# Minibinder design against a Bythopirellula Hpt domain protein

The target is an Hpt (histidine phosphotransfer) domain protein from Bythopirellula; the sequence used here may be just one domain of it.

Target sequence: MKSTYEASSVKQQHRTDMPDYDLNAALERLGGSRELLRDMIGFYLEDYTILLDRIEDAAEAGDPISLARSAHSLKGLASNFDATEVIEASDATTLAARKSVGLMPEKEIAALSHAASELAEHLQAELDDGEISE

The site is mostly helical. On the target, Leu30, Leu36, Met40 and Phe43 form a nonpolar stretch, followed by acidic Glu46 and Asp47, then Ile50, Leu51 and Arg54. A further helical segment contributes residues from His72 to Asn80.

Starting 73-residue minibinder: SEAWKDLVRELAIASRLAKRLAKNGEKEPYEKVMAVILKVRWNMALADEEEIEELTKELKEVISKYLPLVENQ

Modelled complex:
Amino acid sequence: MKSTYEASSVKQQHRTDMPDYDLNAALERLGGSRELLRDMIGFYLEDYTILLDRIEDAAEAGDPISLARSAHSLKGLASNFDATEVIEASDATTLAARKSVGLMPEKEIAALSHAASELAEHLQAELDDGEISE
Amino acid sequence: SEAWKDLVRELAIASRLAKRLAKNGEKEPYEKVMAVILKVRWNMALADEEEIEELTKELKEVISKYLPLVENQ
């Protein structure tokens, strides 16, 4: 099948079946280089756990400055793919950290961790399906 | 943009360099290269064009400094 997706009945859907990220825009910014896109996905897969660990460490230390900084960095990493859920959760965590007066924003952190891990699963699936390799 | 593509190319080069430094047991060079790599990876999407050029320059500098350690082996 050569269309971008199953173009018949499922292809006229008014919603895409794509997650809240946009690999086509990322690819366009790279001049169509699928090799470079694979590199960028790899960067996300390598780094997101590092940033989640830093977020957890900052929360355990009661350090809202480090928490906001690490959440902002995760937003930067996810923004390469326009990953809206991670971006919004990162912003919510950053805002909540800046308003913290001794209570860490555990619900915001959990939502961010979930969104970041979900993006990683989708990006890994994109690599495994080989659609980027061409 | 061309600047964005150049940045990602340098980032890929630096990443491969870091892996080779780690494989060769070059711990301090690895850590120095990785510090620049992570700075770039975490900020590039939020950077404007001038910042993209500065990040690219930082990558090129660290590559130039440490690449000889793996080429001479």
């Amino acid at each position: 099948m050569k269309s971008t997706y199953e173009a018949s009945s499922v292809k006229q859907q008014h919603r895409t079946d794509m997650p809240d990220y946009d690999l086509n825009a990322a690819l366009e910014r790279l001049g169509g280089s699928r090799e470079l896109l694979r590199d960028m996905i790899g960067f996300y897969l390598e780094d997101y756990t590092i940033l989640l660990d830093r977020i957890e460490d900052a929360a355990e230390a009661g350090d809202p400055i480090s928490l906001a900084r690490s959440a902002h960095s995760l937003k930067g990493l996810a923004s390469n793919f326009d990953a809206t859920e991670v971006i919004e959760a990162s912003d919510a965590t950053t805002l909540a950290a800046r308003k913290s007066v001794g209570l860490m924003p555990e619900k915001e952190i959990a939502a961010l961790s979930h969104a970041a891990s979900e993006l990683a699963e989708h990006l890994q699936a994109e690599l495994d399906d080989g659609e980027i390799s061409e | 943009s061309e600047a964005w593509k150049d940045l990602v190319r340098e980032l890929a080069i630096a990443s491969r360099l870091a892996k080779r430094l780690a494989k060769n047991g070059e711990k301090e060079p690895y850590e120095k290269v990785m510090a620049v790599i992570l700075k770039v990876r975490w900020n590039m999407a939020l950077a404007d064009e001038e910042e993209i050029e500065e990040l690219t320059k930082e990558l090129k500098e660290v590559i130039s400094k440490y690449l000889p350690l793996v080429e001479n082996q």

In the starting binder, helix 1 meets the target's nonpolar stretch through Trp4, Lys5, Val8 and Leu11, while helix 2 reaches the site through Arg41, Trp42, Met44, Ala45 and Leu46.

All structures and binding effects here are computed predictions, not experimental measurements. Mutations are always in the binder, and each design is compared with its parent, the best design up to that point.

## 1. Ala45→Val

The Ala45→Val variant probably binds about as strongly as the parent. Alanine on helix 2 rests against target Gly76, Ser79 and Asn80. Valine keeps the latter two but loses Gly76, as does the binder's Leu46. A little extra bulk seems tolerable but unhelpful, and Ala45 stays.

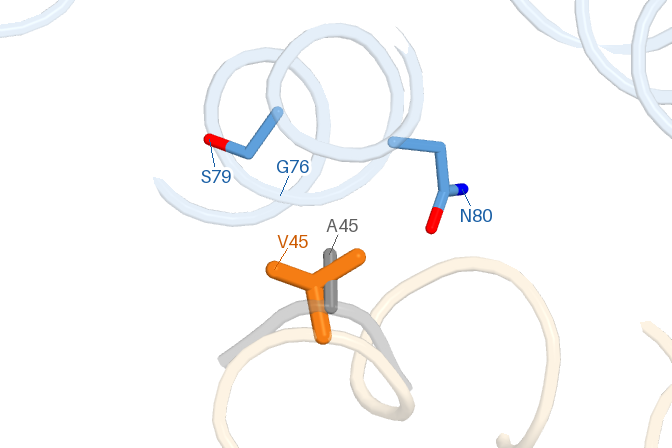
Ala45→Val near target Gly76, Ser79 and Asn80, with the old side chain gray, the new one orange and target residues blue. These views use one predicted model apiece and draw its polar contacts as dashes; the text goes by what most predictions agree on, which may be fewer bonds.

## 2. Ser15→Asn + Lys19→Ala

This variant's predicted affinity is about the same as the parent's. On helix 1, asparagine only grazes target Phe43, as serine does, and alanine gives up lysine's faint contact with target Glu46. Such marginal contacts apparently contribute little. Neither mutation is kept.

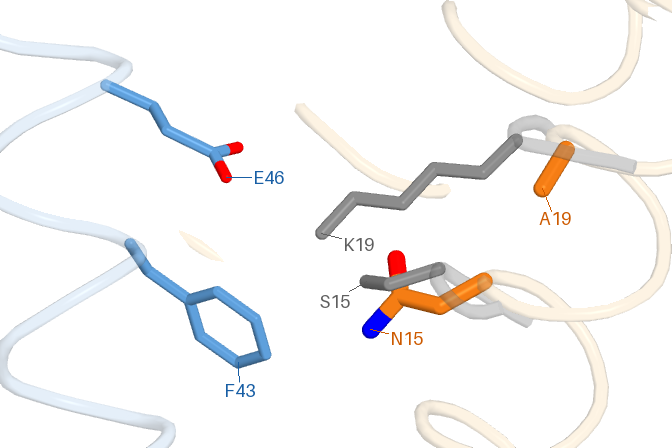
Ser15→Asn + Lys19→Ala with target Phe43 and Glu46.

## 3. Lys5→Leu

With Lys5→Leu, the binder is predicted to bind the target more readily. Lysine lies against target Leu30; leucine holds that contact and adds Gly31 in the adjoining loop. The binder's Ser15 also settles against target Phe43, though its Trp4 loses contact with target Asn80. An uncharged, nonpolar side chain plausibly suits Leu30 better. This design becomes the parent.

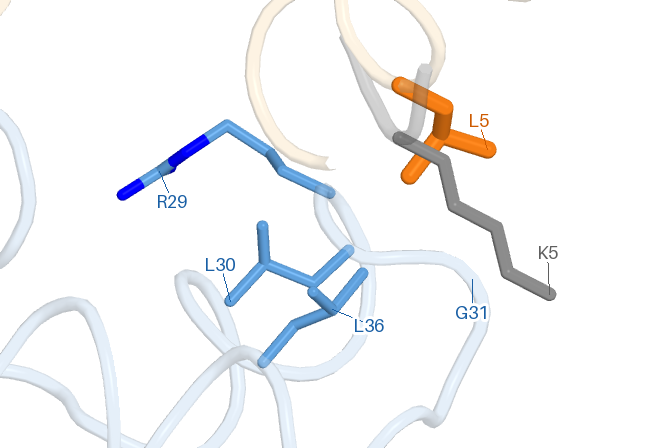
Lys5→Leu beside target Arg29, Leu30, Gly31 and Leu36.

## 4. Trp4→Gln + Lys19→Arg

With Trp4→Gln + Lys19→Arg in place, the modelled binder roughly matches the parent. Trp4 by now only skims target Arg29, Leu30 and Asn80, and glutamine skims Arg29 alone. Arginine at position 19 finds no stable partner. The contacts surrendered are light, which may explain the indifference. The parent is unchanged.

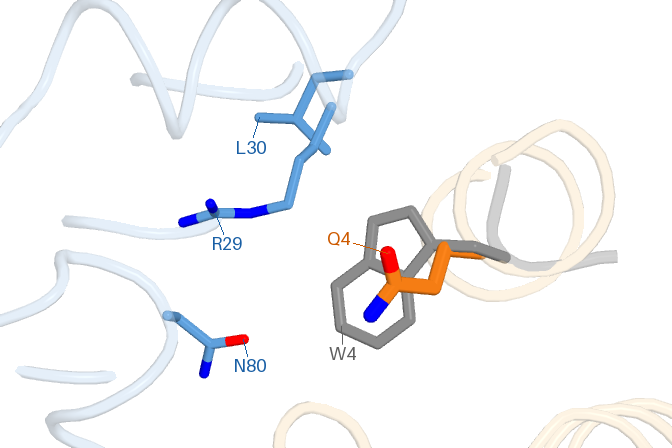
Trp4→Gln near target Arg29, Leu30 and Asn80.

## 5. Arg9→Leu

The Arg9→Leu variant is expected to bind about as strongly as the parent. Leucine on helix 1 turns a glancing contact with target Leu36 into proper packing, and the binder's Trp4 closes on target Arg29. Added contact does not always bring a predicted gain, and Arg9 stays.

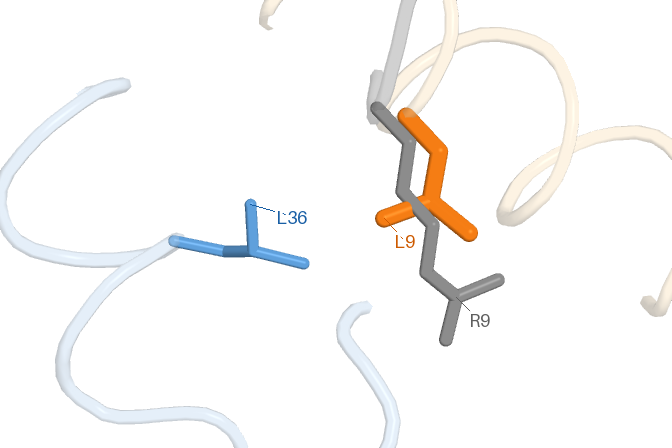
Arg9→Leu next to target Leu36.

## 6. Trp42→Tyr

The computed affinity of Trp42→Tyr is lower than the parent's. Tryptophan on helix 2 hydrogen-bonds to target Asp47 and nestles against Asp47, Ile50, Leu51, Arg54 and Ser73. Tyrosine loses the bond and merely brushes Asp47 and Ser73, while the binder's Val8 and Met44 also shed contacts. A single ring seemingly cannot replace the broad indole, so Trp42 stays.

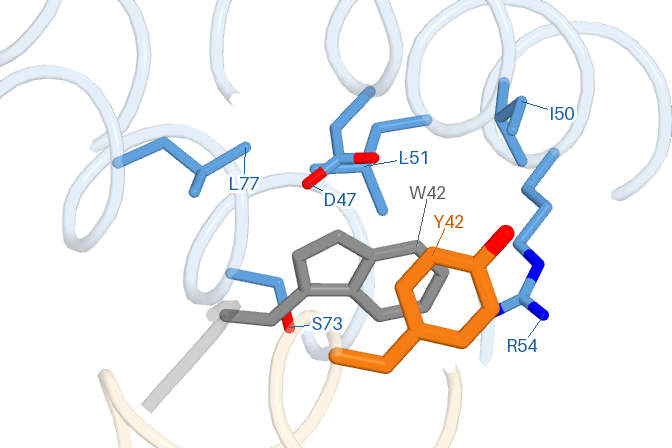
Trp42→Tyr among target Asp47, Ile50, Leu51, Arg54, Ser73 and Leu77.

## 7. Leu5→Phe + Arg9→Gln

Carrying Leu5→Phe + Arg9→Gln, the binder is predicted to bind less readily. Phenylalanine sits only loosely by target Leu30 and Gly31, where leucine fits closely. Glutamine, like arginine, hardly reaches target Leu36. The looser fit at position 5 is the likelier cause, but neither mutation is tested alone. Both are dropped.

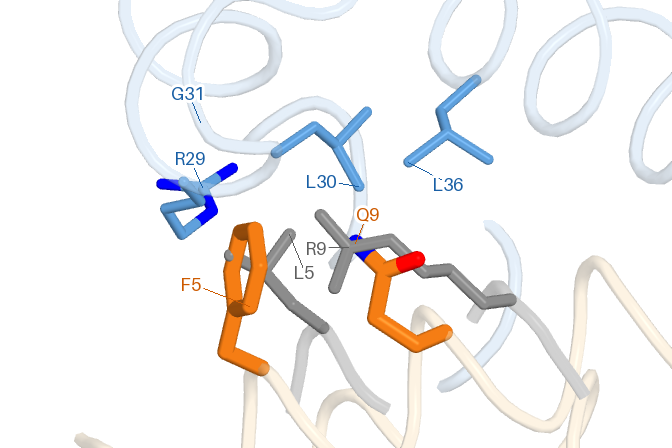
Leu5→Phe + Arg9→Gln with target Arg29, Leu30, Gly31 and Leu36.

## 8. Ala45→Leu

With Ala45→Leu in place, the binder is predicted to underperform the parent by a wide margin. Leucine keeps alanine's contact with target Ser79 and adds Asn80, so the contacts alone do not explain the drop. Since valine is tolerated, the longer leucine may exceed the room available against this target helix. Ala45 stays.

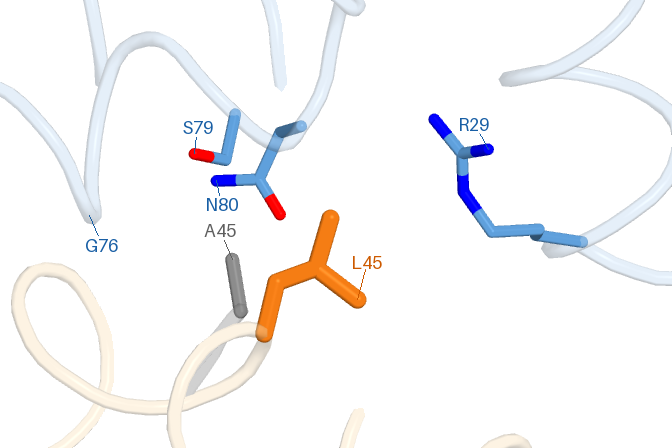
Ala45→Leu near target Arg29, Gly76, Ser79 and Asn80.

## 9. Ser15→Leu + Trp42→Asn

The Ser15→Leu + Trp42→Asn variant probably binds far less strongly. In the parent, Ser15 meets target Phe43 and Trp42 spans the surface around target Asp47. The variant cannot be placed reliably on the target, so its contacts are unknown. Losing the indole is a reasonable suspect, given the tyrosine result, but leucine may contribute too. Neither is kept.

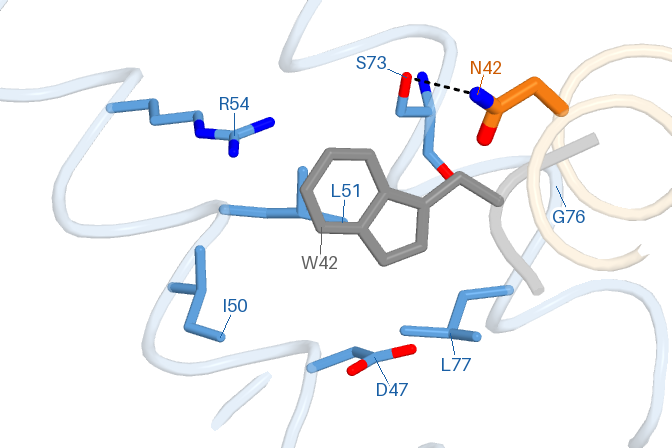
Trp42→Asn with target Asp47, Ile50, Leu51, Arg54 and Ser73 among the residues drawn.

## 10. Trp4→Tyr + Met44→Val

This variant's predicted affinity is higher than the parent's. Tyrosine lies snugly against target Arg29 and Leu30, which tryptophan only skims in the parent. On helix 2, valine gives up methionine's packing with target Met40 and lightly touches Asn80. The smaller aromatic ring may seat better, but the two effects cannot be separated. Both mutations pass into the new parent.

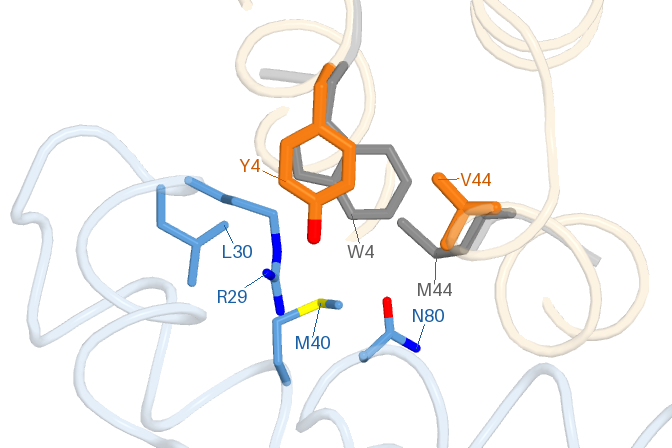
Trp4→Tyr + Met44→Val with target Arg29, Leu30, Met40 and Asn80.

## 11. Trp42→His

With Trp42→His, the binder is expected to bind less readily. Histidine preserves the hydrogen bond to target Asp47 and contacts Leu51, Ser73 and Leu77, but loses Ile50 and Arg54. The bond alone thus seems insufficient without tryptophan's wide nonpolar face. Trp42 stays.

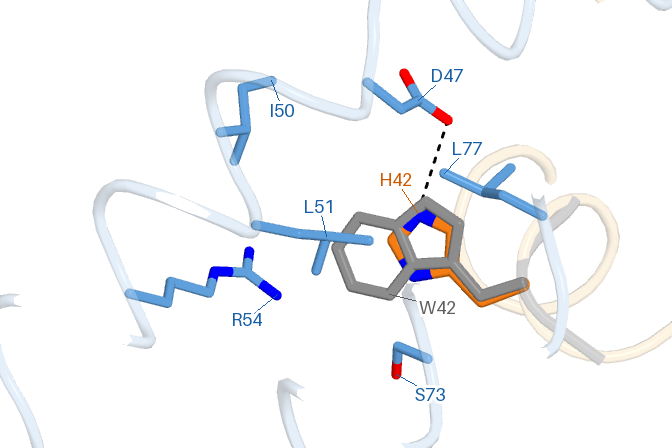
Trp42→His among target Asp47, Ile50, Leu51, Arg54, Ser73 and Leu77.

## 12. Lys23→Ala

With Lys23→Ala in place, predicted binding is on a par with the parent's. Neither side chain at this helix 1 position makes lasting contact with the target, so the lost charge presumably matters little. The mutation is not kept.

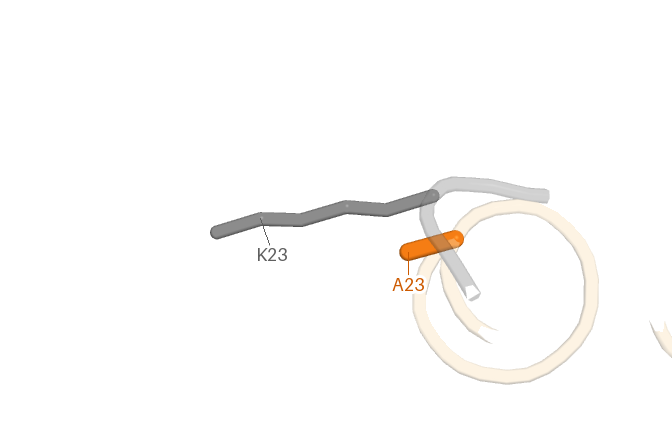
Lys23→Ala, with no target residue close enough to be drawn.

## 13. Ala12→Ser

The Ala12→Ser variant probably binds about as strongly as the parent. Alanine on helix 1 grazes target Leu36, Asp39 and Phe43. Serine hydrogen-bonds to Asp39, and the binder's Tyr4 gains a hydrogen bond to target Asn80. These bonds may only repay the cost of taking polar groups out of water. Ala12 stays.

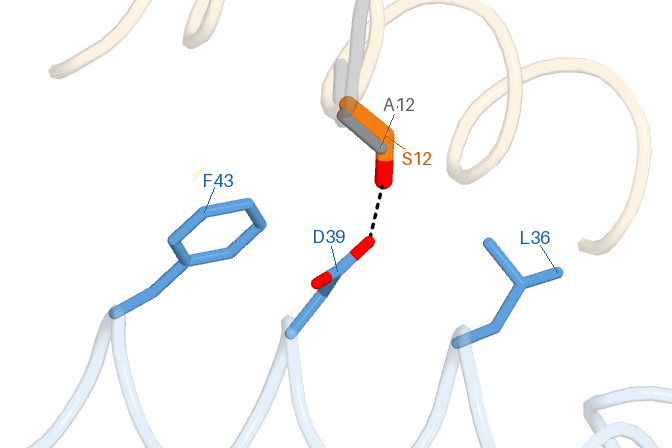
Ala12→Ser near target Leu36, Asp39 and Phe43.

## 14. Ile37→Val

The modelled affinity of Ile37→Val is higher than the parent's. Neither residue at this helix 2 position holds a contact with the target, so the interface offers no explanation. Removing a methyl group might subtly alter how the binder's own helices sit. This design becomes the parent.

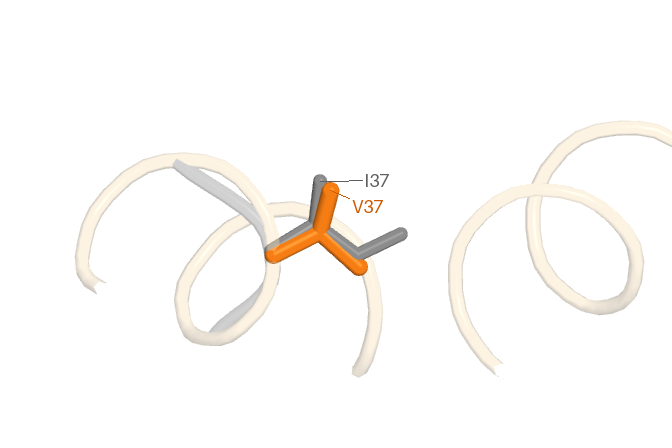
Ile37→Val, with no target residue near enough to appear.

## 15. Leu11→Phe + Leu46→Phe

Carrying Leu11→Phe + Leu46→Phe, the binder is predicted to bind far less readily. Position 11 still meets target Phe43, while position 46 shifts from target Gly76 to His72. Despite small gains elsewhere, the binder's Arg41 loses its packing with target Phe43, and its Trp42 loses both the hydrogen bond and packing with target Asp47. The added bulk may displace these central residues. Both leucines stay.

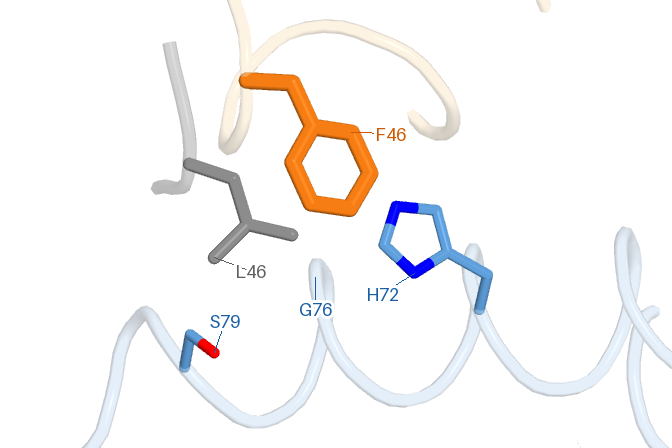
Leu46→Phe beside target His72, Gly76 and Ser79.

## 16. Val8→Met

With Val8→Met in place, the binder is computed to roughly match the parent. Valine on helix 1 fits among target Leu30, Leu36 and Met40, whereas methionine keeps only Leu30. The patch apparently tolerates another nonpolar side chain, even with less contact. Val8 stays.

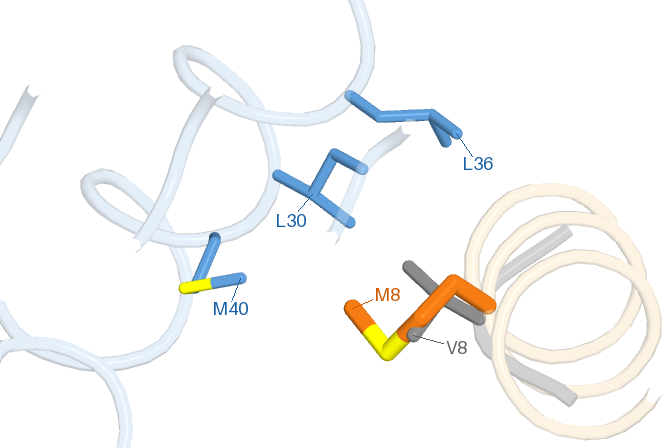
Val8→Met with target Leu30, Leu36 and Met40.

## 17. Val8→Met + Leu46→Phe

The Val8→Met + Leu46→Phe variant is expected to bind about as strongly as the parent. Methionine now reaches target Leu30 and Met40, and phenylalanine extends leucine's contact with target Gly76 to His72 and Lys75. Phe46 is tolerated here, which suggests that the large loss in design 15 stems from Phe11 or from that pairing. Neither mutation is kept.

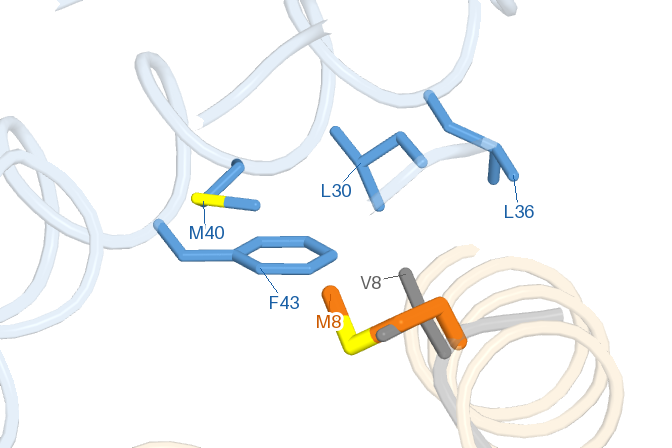
Val8→Met near target Leu30, Leu36, Met40 and Phe43.

## 18. Arg9→Ile + Leu46→Gly

This variant's predicted affinity is lower than the parent's. Isoleucine, like arginine, only brushes target Leu36. Glycine loses leucine's contact with target Gly76, although the binder's Ala45 picks that residue up. Glycine removes nonpolar surface and tends to destabilize helices, making it the likelier cause, though it is not tested alone. Both mutations are dropped.

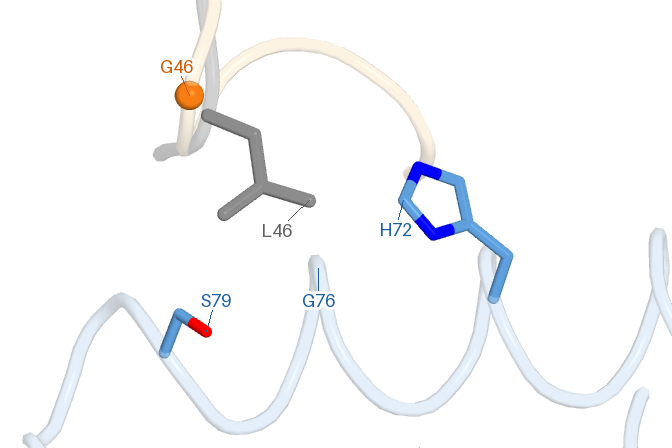
Leu46→Gly beside target His72, Gly76 and Ser79.

## 19. Leu11→Glu

With Leu11→Glu, the binder is predicted to bind far less readily. Glutamate lies against target Phe43 just as leucine does, so the difference is probably chemical. Burying a carboxylate against an aromatic ring is costly, and the target's acidic residues nearby may repel it. Leu11 stays.

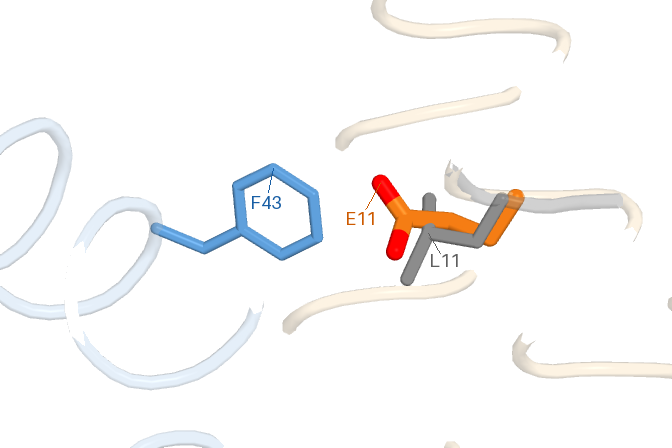
Leu11→Glu against target Phe43.

## What the predictions favor

The best design overall is design 14, which carries Trp4→Tyr + Lys5→Leu + Ile37→Val + Met44→Val. It is predicted to bind far better than the starting binder, and its interface is modelled with confidence.

Final sequence: SEAYLDLVRELAIASRLAKRLAKNGEKEPYEKVMAVVLKVRWNVALADEEEIEELTKELKEVISKYLPLVENQ

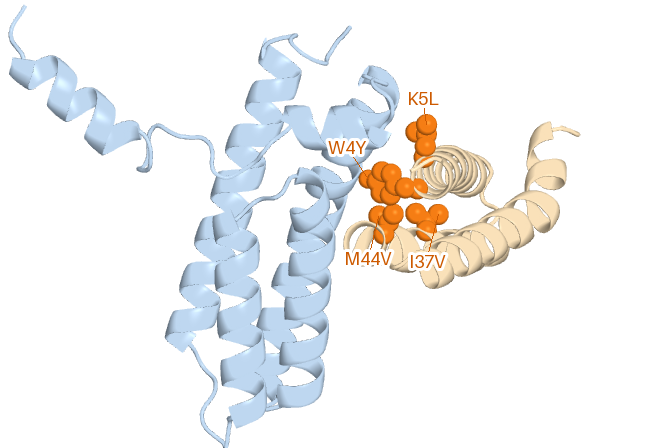
The final complex, with the target pale blue, the binder pale orange and side chains that differ from the start as orange spheres.

On binder helix 1, the predictions favor nonpolar side chains of moderate size: Leu5 against target Leu30, valine or methionine at position 8 by the same nonpolar patch, and Leu11 against target Phe43, which the binder's Ser15 also meets. Tyr4 covers target Arg29 and Leu30, though its benefit is seen only together with Val44.

On helix 2, the binder's Trp42 combines a hydrogen bond to target Asp47 with broad packing, and no replacement tried matches it. The binder's Arg41, never varied, forms salt bridges with target Glu46 and Asp47, suggesting a place for positive charge. Position 45 should stay small against target Ser79 and Asn80, and position 46 appears to want a sizeable nonpolar side chain over target Gly76. Val37 is favored for reasons the contacts do not reveal.

The predictions argue against a smaller residue at binder position 42, leucine at 45 and a negative charge at 11. Phenylalanine at 5 or 11 and glycine at 46 are also suspect, on evidence from paired mutations only. Extra packing at position 9 or a hydrogen bond at 12 brings no predicted gain.